What a Hemerythrin-like Domain Asks of a Minibinder

The target is a hemerythrin-like domain-containing protein from Rhodospirillales. Its site combines the N-terminal segment with a helical surface toward the C-terminus, where hydrophobic side chains lie among charged ones. The binder is a helical miniprotein of 79 residues. Every structure and every change in binding described here comes from computation, with nothing measured at the bench.

Target sequence: MNILWLPSFETGIADIDDDHRELVESVQEIEKNLAAGDIKKCSDLFHQFIEQAAHHFEKEEAFLDSIDFPRLQFHSAVHMRLLEMGKEALKIIETNLDQEAAKKCLEEMIYFLLEDVIKADAEFKSYAQKKGIF

Starting binder: QNERKFTESEKSYLRIAKRVIIKVYEDFKAEFGPNLVVNKEFDALIKAIEKAIEKGDEKAYEKFAKAFENFMDAIIAAQ

A model of the two together, with the target as the first chain:
């Protein structure tokens, strides 16, 4: 059982749901290695997370645009902030190995990722029901 | 029954999830006003996640997962 993933996180769009699941799992692996003090591994994993997130956000934004989702700019702003926080966490880790500051930044990343996933799920389903998409 | 206990990292994740749930509920109320069904499901969900954090086992977590599903269904239906 993966406690970082709930069935209710699923939008019903498999490609997006797979990406969300992968991002949550990546954050979990980063946290595990940060807690263990393996900073080299955390740096590698943060680089991978940033690439994964950027690719996912491009796909999600293209999908939302294709269905005329009205809050696309809001989602894009959240996506930008998440990527910037990932870059900030990476810089903190690489610059001074301050585990407590990096842990706090990671917790902020987890918060925004979960907020994005949960609100996207609710807004997708509400919008799709109103438009008759599913 | 061979249920494992959650690590402190896993419990920390649940505490963050609780903060997100509260934010989602407050944003819903600000946009759509109070809703009796959503309020009831929110109260049940907060109790369930607090129990899951306290017990740190799969049984409590599954009850939280169901409460979360009920809360999200209520949020979606109210929009």
């Amino acid at each position: 059982m993966n406690i970082l993933w709930l069935p209710s996180f699923e939008t019903g769009i498999a490609d997006i749901d797979d990406d969300h699941r992968e991002l949550v799992e990546s954050v979990q692996e980063i946290e595990k290695n940060l807690a263990a003090g393996d900073i080299k591994k955390c740096s590698d994993l943060f680089h991978q997370f940033i690439e994964q997130a950027a690719h996912h956000f491009e796909k999600e934004e293209a999908f939302l645009d294709s269905i005329d989702f009205p809050r696309l700019q809001f989602h894009s702003a959240v996506h930008m902030r998440l990527l910037e926080m990932g870059k900030e966490a990476l810089k903190i880790i690489e610059t001074n190995l301050d585990q407590e500051a990096a842990k706090k930044c990671l917790e902020e990343m987890i918060y925004f990722l979960l907020e994005d996933v949960i609100k996207a799920d609710a807004e997708f389903k509400s919008y799709a029901q109103k438009k008759g998409i599913f | 029954q061979n249920e494992r206990k959650f690590t402190e990292s896993e419990k920390s994740y649940l505490r963050i999830a609780k903060r997100v749930i509260i934010k989602v509920y407050e944003d819903f109320k600000a946009e759509f006003g109070p809703n009796l069904v959503v309020n009831k499901e929110f109260d049940a969900l907060i109790k369930a996640i607090e129990k899951a954090i306290e017990k740190g086992d799969e049984k409590a977590y599954e009850k939280f997962a169901k409460a979360f599903e009920n809360f999200m269904d209520a949020i979606i239906a109210a929009q």

At the start, the binder's first helix lies along target E107 through K119, while its third helix runs from the target's N-terminus toward A122. Each design alters the current lead, initially this starting binder. Changes always refer to the binder, and target residues are identified as such.

Design 1. E69P is predicted to be an affinity-neutral change, so the lead stands. Glutamate and proline alike only graze target S8. Proline usually strains a helix, but no cost is apparent at this peripheral spot in the third helix.

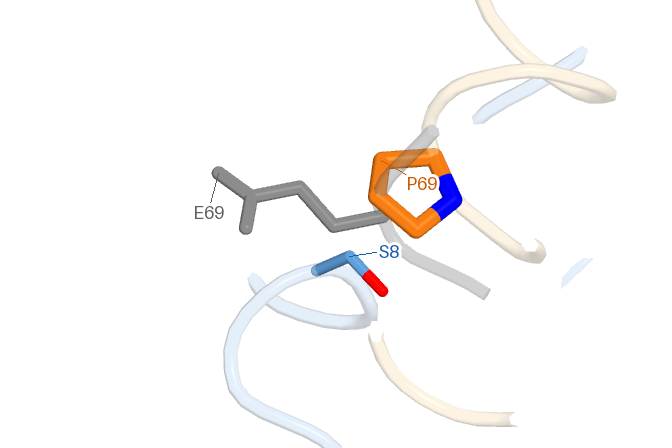
E69P beside target S8, with the old side chain in gray, the new one in orange and target residues in blue, as in all close-ups. Dashes in these pictures mark polar contacts in a single prediction; the discussion ignores those that don't recur across predictions.

Design 2. The sequence containing K23R binds with about the same modelled tightness and is not kept. In the first helix, K23 forms a salt bridge with target E115 but also sits near the positive target K119. Arginine loses the bridge and keeps the like-charge neighbor, suggesting that this bridge contributes little.

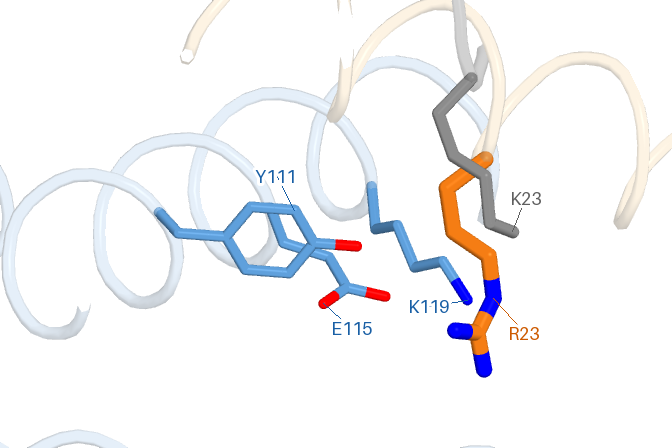
K23R with target Y111, E115 and K119.

Design 3. The computed effect of R4V, V24Y and I76K is strongly unfavorable, and they are dropped. Position 4 loses a faint touch on the target's N-terminus. Position 24 moves from target K119 to A122, and position 76 from target A122 to S126. Binder F6 and E10 also release target I3. A bulky ring and a charge replacing two aliphatic side chains may disturb the fit, but their effects cannot be separated.

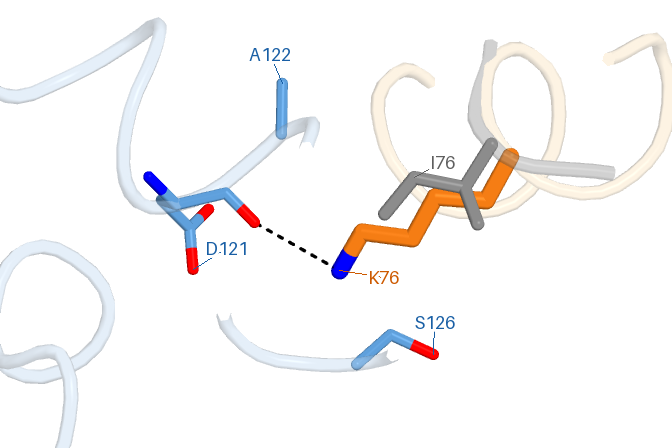
I76K with target D121, A122 and S126, the old binder overlaid on the new pose.

Design 4. Incorporating Y13F, V20A and F71W is expected to boost affinity, and this becomes the current lead. Without its hydroxyl, residue 13 loses a hydrogen bond to the backbone of target L4 and a contact with target I3, but stays against target L4, I110 and L114. That greasy patch plausibly suits phenylalanine. A20 retains target Y111, L114 and E115 while giving up I118, which binder W71 now brushes. Binder F32 gains target R71. No single change can claim the improvement.

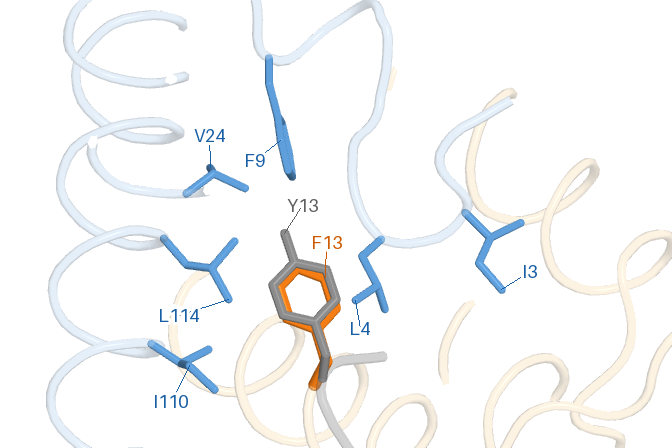
Y13F among target I3, L4, F9, V24, I110 and L114.

Design 5. If I21L is made, the binder is predicted to bind far worse, so it is rejected. I21 only skims target I118, whereas leucine rests against target L114. Meanwhile, binder R19 loses target E108 and Y111, and binder E31 loses target R71. The different branching may reposition the first helix, making one new contact at the expense of others.

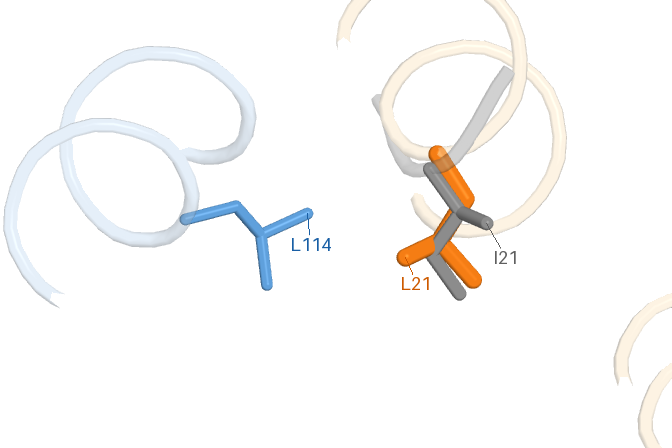
I21L near target L114, the old binder overlaid on the new pose.

Design 6. With R19K, modelled association is disfavored relative to the current lead, which stays. Arginine in the first helix pairs with target E108 and lies against target Y111. Lysine does neither, touching target E107 instead, and binder E31 and F32 release target R71. Charge alone seems insufficient here: arginine's longer reach and flat guanidinium group probably let it serve both partners.

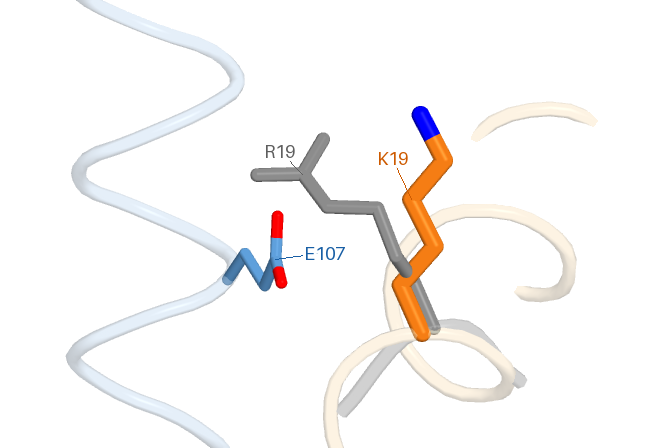
R19K near target E107, the old binder overlaid on the new pose.

Design 7. The combination of E10K, F13L and F32W is predicted to reduce affinity sharply and is discarded. K10 keeps target I3 but loses L4, and W32 leaves target R71. L13 abandons its hydrophobic patch for target I3, E31 and L106. The binder shifts on the target, breaking both R19 contacts, although this design alone cannot say which change is responsible.

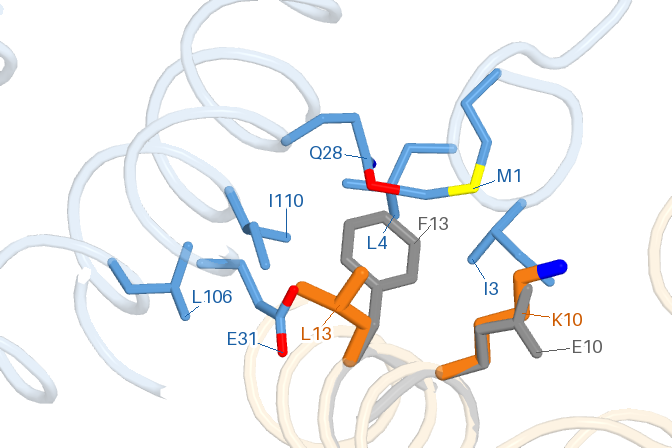
F13L and E10K with target I3, L4, E31, L106 and I110, the old binder overlaid on the new pose.

Design 8. The sequence containing K23S, E69D and Q79R binds more loosely in the prediction, leaving the lead in place. S23 gains hydrogen bonds to target Y111 and E115, and D69 gains one to target S8. At the binder's C-terminus, R79 keeps the bond to the target A122 backbone and touches target E123, but loses the backbone bond to target K130. Binder F32 also leaves target R71. New hydrogen bonds need not pay off, perhaps because exposed polar groups already bond well with water.

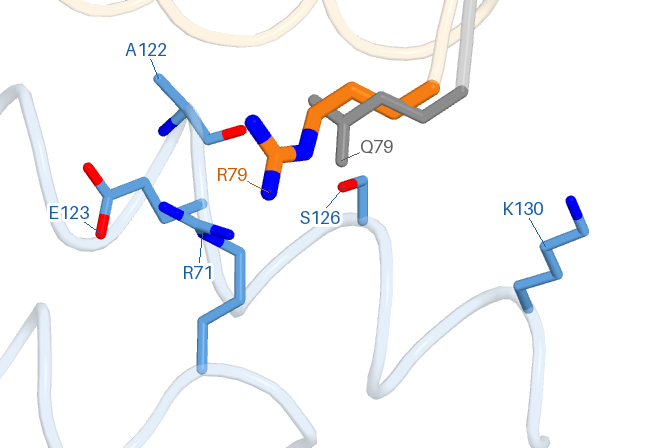
Q79R with target R71, A122, E123, S126 and K130.

Design 9. The computed effect of L36P is essentially null, and it is not adopted. Neither residue at this second-helix position makes a lasting contact with the target, which probably explains the tolerance.

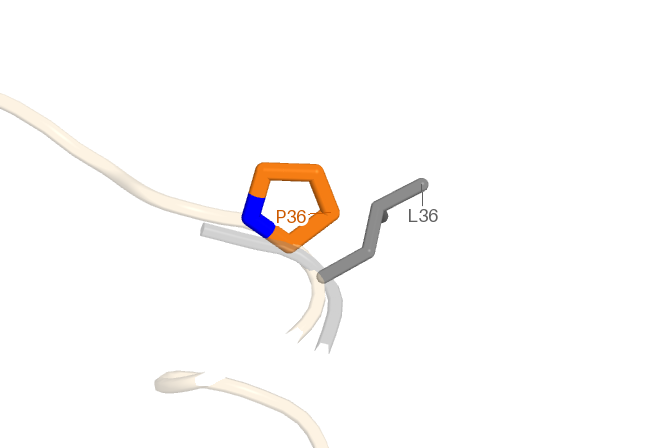
L36P, with no target residue near enough to draw.

Design 10. Incorporating K23L, E31K and F32Q is expected to reduce affinity greatly, so the lead holds. L23 settles against target Y111, but positions 31 and 32 both lose target R71, and R19 loses its two partners. Reversing the charge at binder position 31 removes a salt bridge and could repel target R71, a plausible contributor among the three changes.

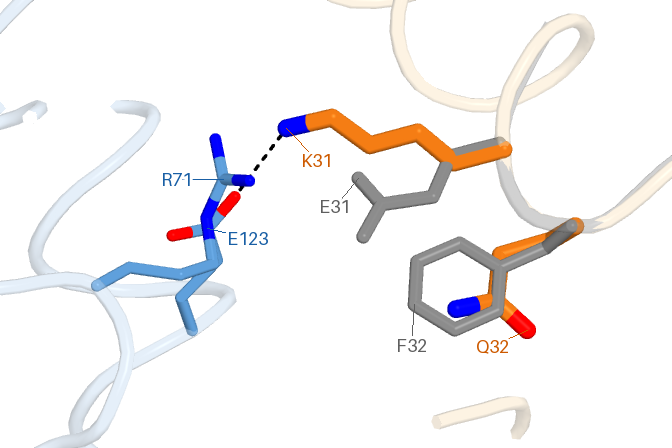
E31K and F32Q with target R71 and E123, the old binder overlaid on the new pose.

Design 11. If F13L is made alone, predicted binding is worse, and the lead keeps its phenylalanine. Leucine retains target L4 but trades target I110 and L114 for Q28 and E31. As in design 7, the binder shifts: I16 and R19 leave target Y111, and R19 swaps target E108 for E107. The aromatic ring appears to hold the helix in register in a way that the smaller leucine cannot.

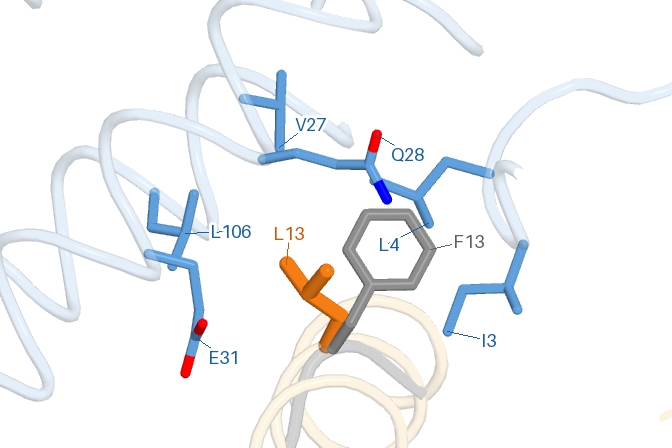
F13L with target I3, L4, Q28, E31 and L106, the old binder overlaid on the new pose.

Design 12. With S12I, computed association is on par with the current lead, which is retained. In the first helix, isoleucine turns a glancing contact with target E107 into a fuller one. A hydrophobic group probably has little to gain against this charged edge.

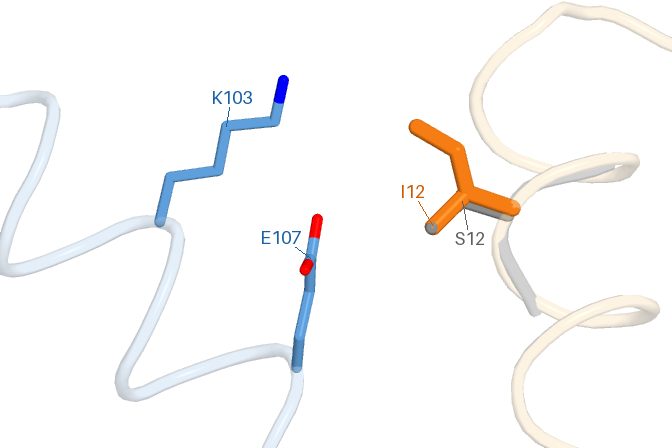
S12I near target K103 and E107.

Design 13. The set A20V, F32N and I75L is predicted to be affinity-neutral and is not carried forward. V20 meets target Y111, L114 and E115, just as alanine does. N32 loses target R71, and L75 loosens its contact with target A122. Unless the effects cancel, position 20 accepts either small side chain and the F32 contact is dispensable.

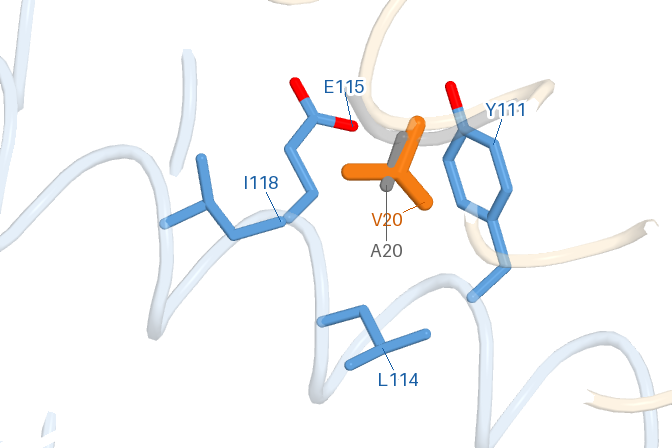
A20V with target Y111, L114, E115 and I118.

Design 14. The sequence containing R4T, F13M and M72Y is modelled to bind much more loosely and is set aside. T4 loses a faint contact with target I3. Y72 spreads over target S8, V117, I118 and A122 and hydrogen-bonds to target K125. M13, however, leaves target I110 and L114, and the binder shifts, with I16 and R19 losing target Y111. The resemblance to F13L points toward the missing ring, though the other changes may contribute.

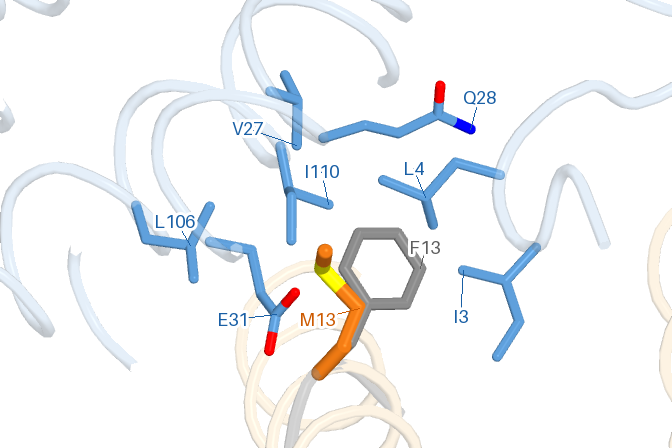
F13M with target I3, L4, E31, L106 and I110, the old binder overlaid on the new pose.

Design 15. The predicted effect of E10V, R19V and E31V is unfavorable, so the lead is unchanged. V10 keeps target L4 but loses I3. V19 still touches target Y111 and V31 barely reaches target R71, but neither can form a salt bridge. Losing the charge pairs with target E108 and R71 is a likely explanation.

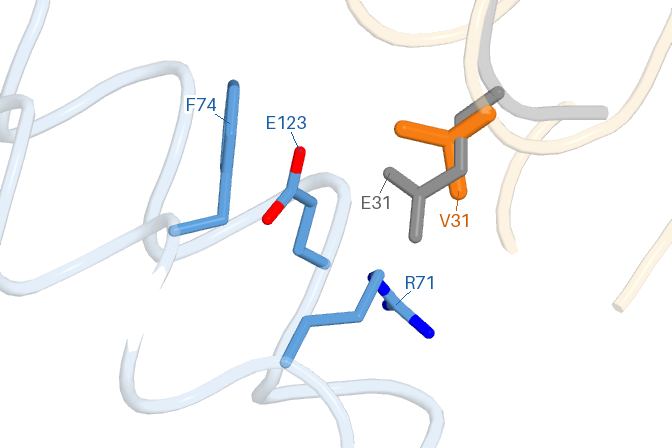
E31V with target R71, F74 and E123.

Design 16. Incorporating R4I, I16M and R19W is expected to reduce affinity severely, and the design is dropped. In the lead, R4 only grazes target I3, but I16 lies against target E107, I110, Y111 and L114, and R19 engages target E108 and Y111. The variant cannot be placed reliably on the target, so its contacts offer no explanation.

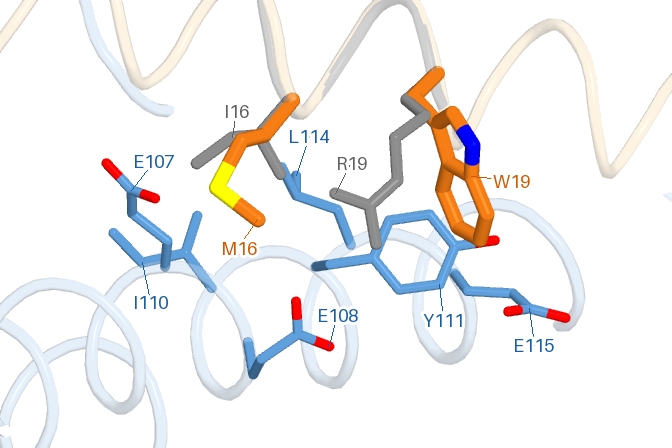
I16M and R19W with target E107, E108, I110, Y111 and L114, the variant overlaid on the earlier design's pose.

Design 17. If F6Y, E10Q and F68V are made, computed binding is worse, and none is kept. Positions 6 and 10 lose their hold on the target's N-terminal segment. In the third helix, F68 spans target L6, S8, F9 and I118, whereas valine reaches only L6. The smaller side chain probably underfills this surface, though it is not tested alone.

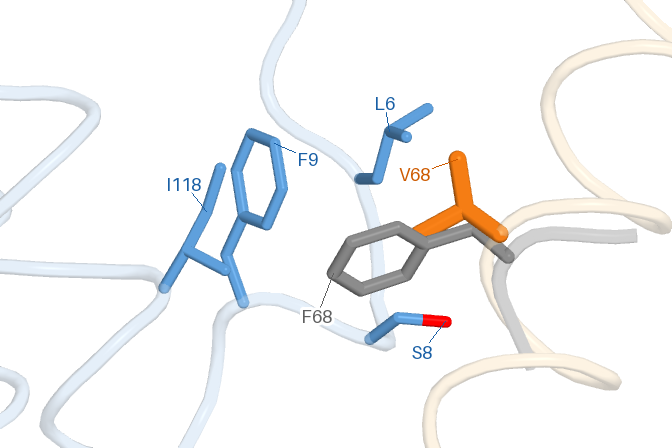
F68V with target L6, S8, F9 and I118.

Design 18. With F6Y, K23P and A65S, predicted association is strongly disfavored relative to the current lead, which remains. Y6 again loses target I3, S65 just brushes target L6 and P7, and P23 rests on target E115. These modest differences hardly explain the loss. Proline may distort the middle of the main binding helix, even though it is tolerated at positions 36 and 69.

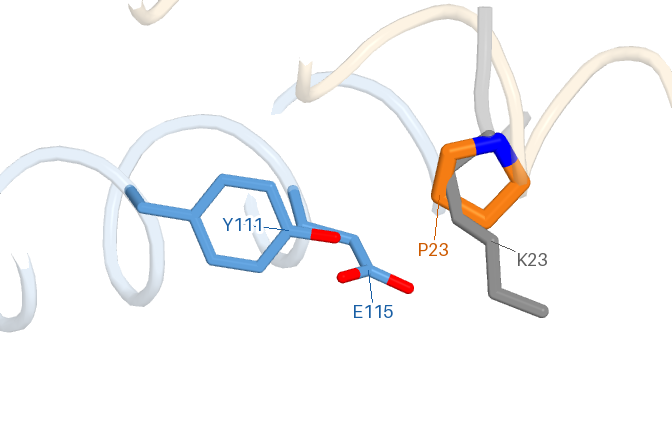
K23P with target Y111 and E115.

Design 19. Y61H is predicted to be an affinity-enhancing change and becomes the current lead. In the third helix, tyrosine contacts target I3 and L6 and hydrogen-bonds to the I3 backbone. Histidine gives these up and lies against target L4. Binder S9, E10 and F13 gain target M1, N2 and I3, respectively, while E10 releases target I3. The smaller ring may let the target's N-terminus settle against the first helix.

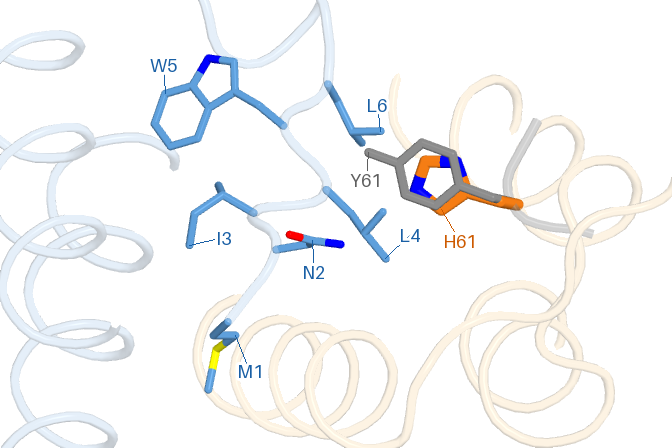
Y61H beside target M1, N2, I3, L4, W5 and L6.

Design 19 is the best overall. It carries Y13F, V20A, F71W and Y61H, has a confidently modelled interface, and is predicted to bind far better than the starting binder.

Final binder: QNERKFTESEKSFLRIAKRAIIKVYEDFKAEFGPNLVVNKEFDALIKAIEKAIEKGDEKAHEKFAKAFENWMDAIIAAQ

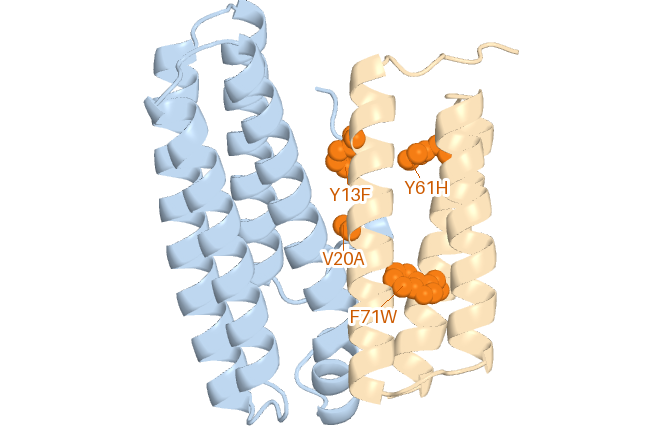
The final complex, with the target in pale blue, the binder in pale orange and side chains that differ from the start as orange spheres.

The predictions favor a hydrophobic center flanked by specific charge pairs. The clearest single-change evidence supports phenylalanine at binder position 13 against target L4, I110 and L114, arginine at 19 against target E108 and Y111, isoleucine at 21, and histidine over tyrosine at 61. Contacts and combined changes also support isoleucine at 16, a small side chain at 20, glutamate at 31 facing target R71, and a large aromatic at 68 spanning target L6, F9 and I118. They argue against removing the ring at 13, shortening R19, reversing the charge at 31, or placing proline in the middle of the first helix. Extra contacts at the edges bring little predicted benefit, and none tried here makes up for displacing that helix.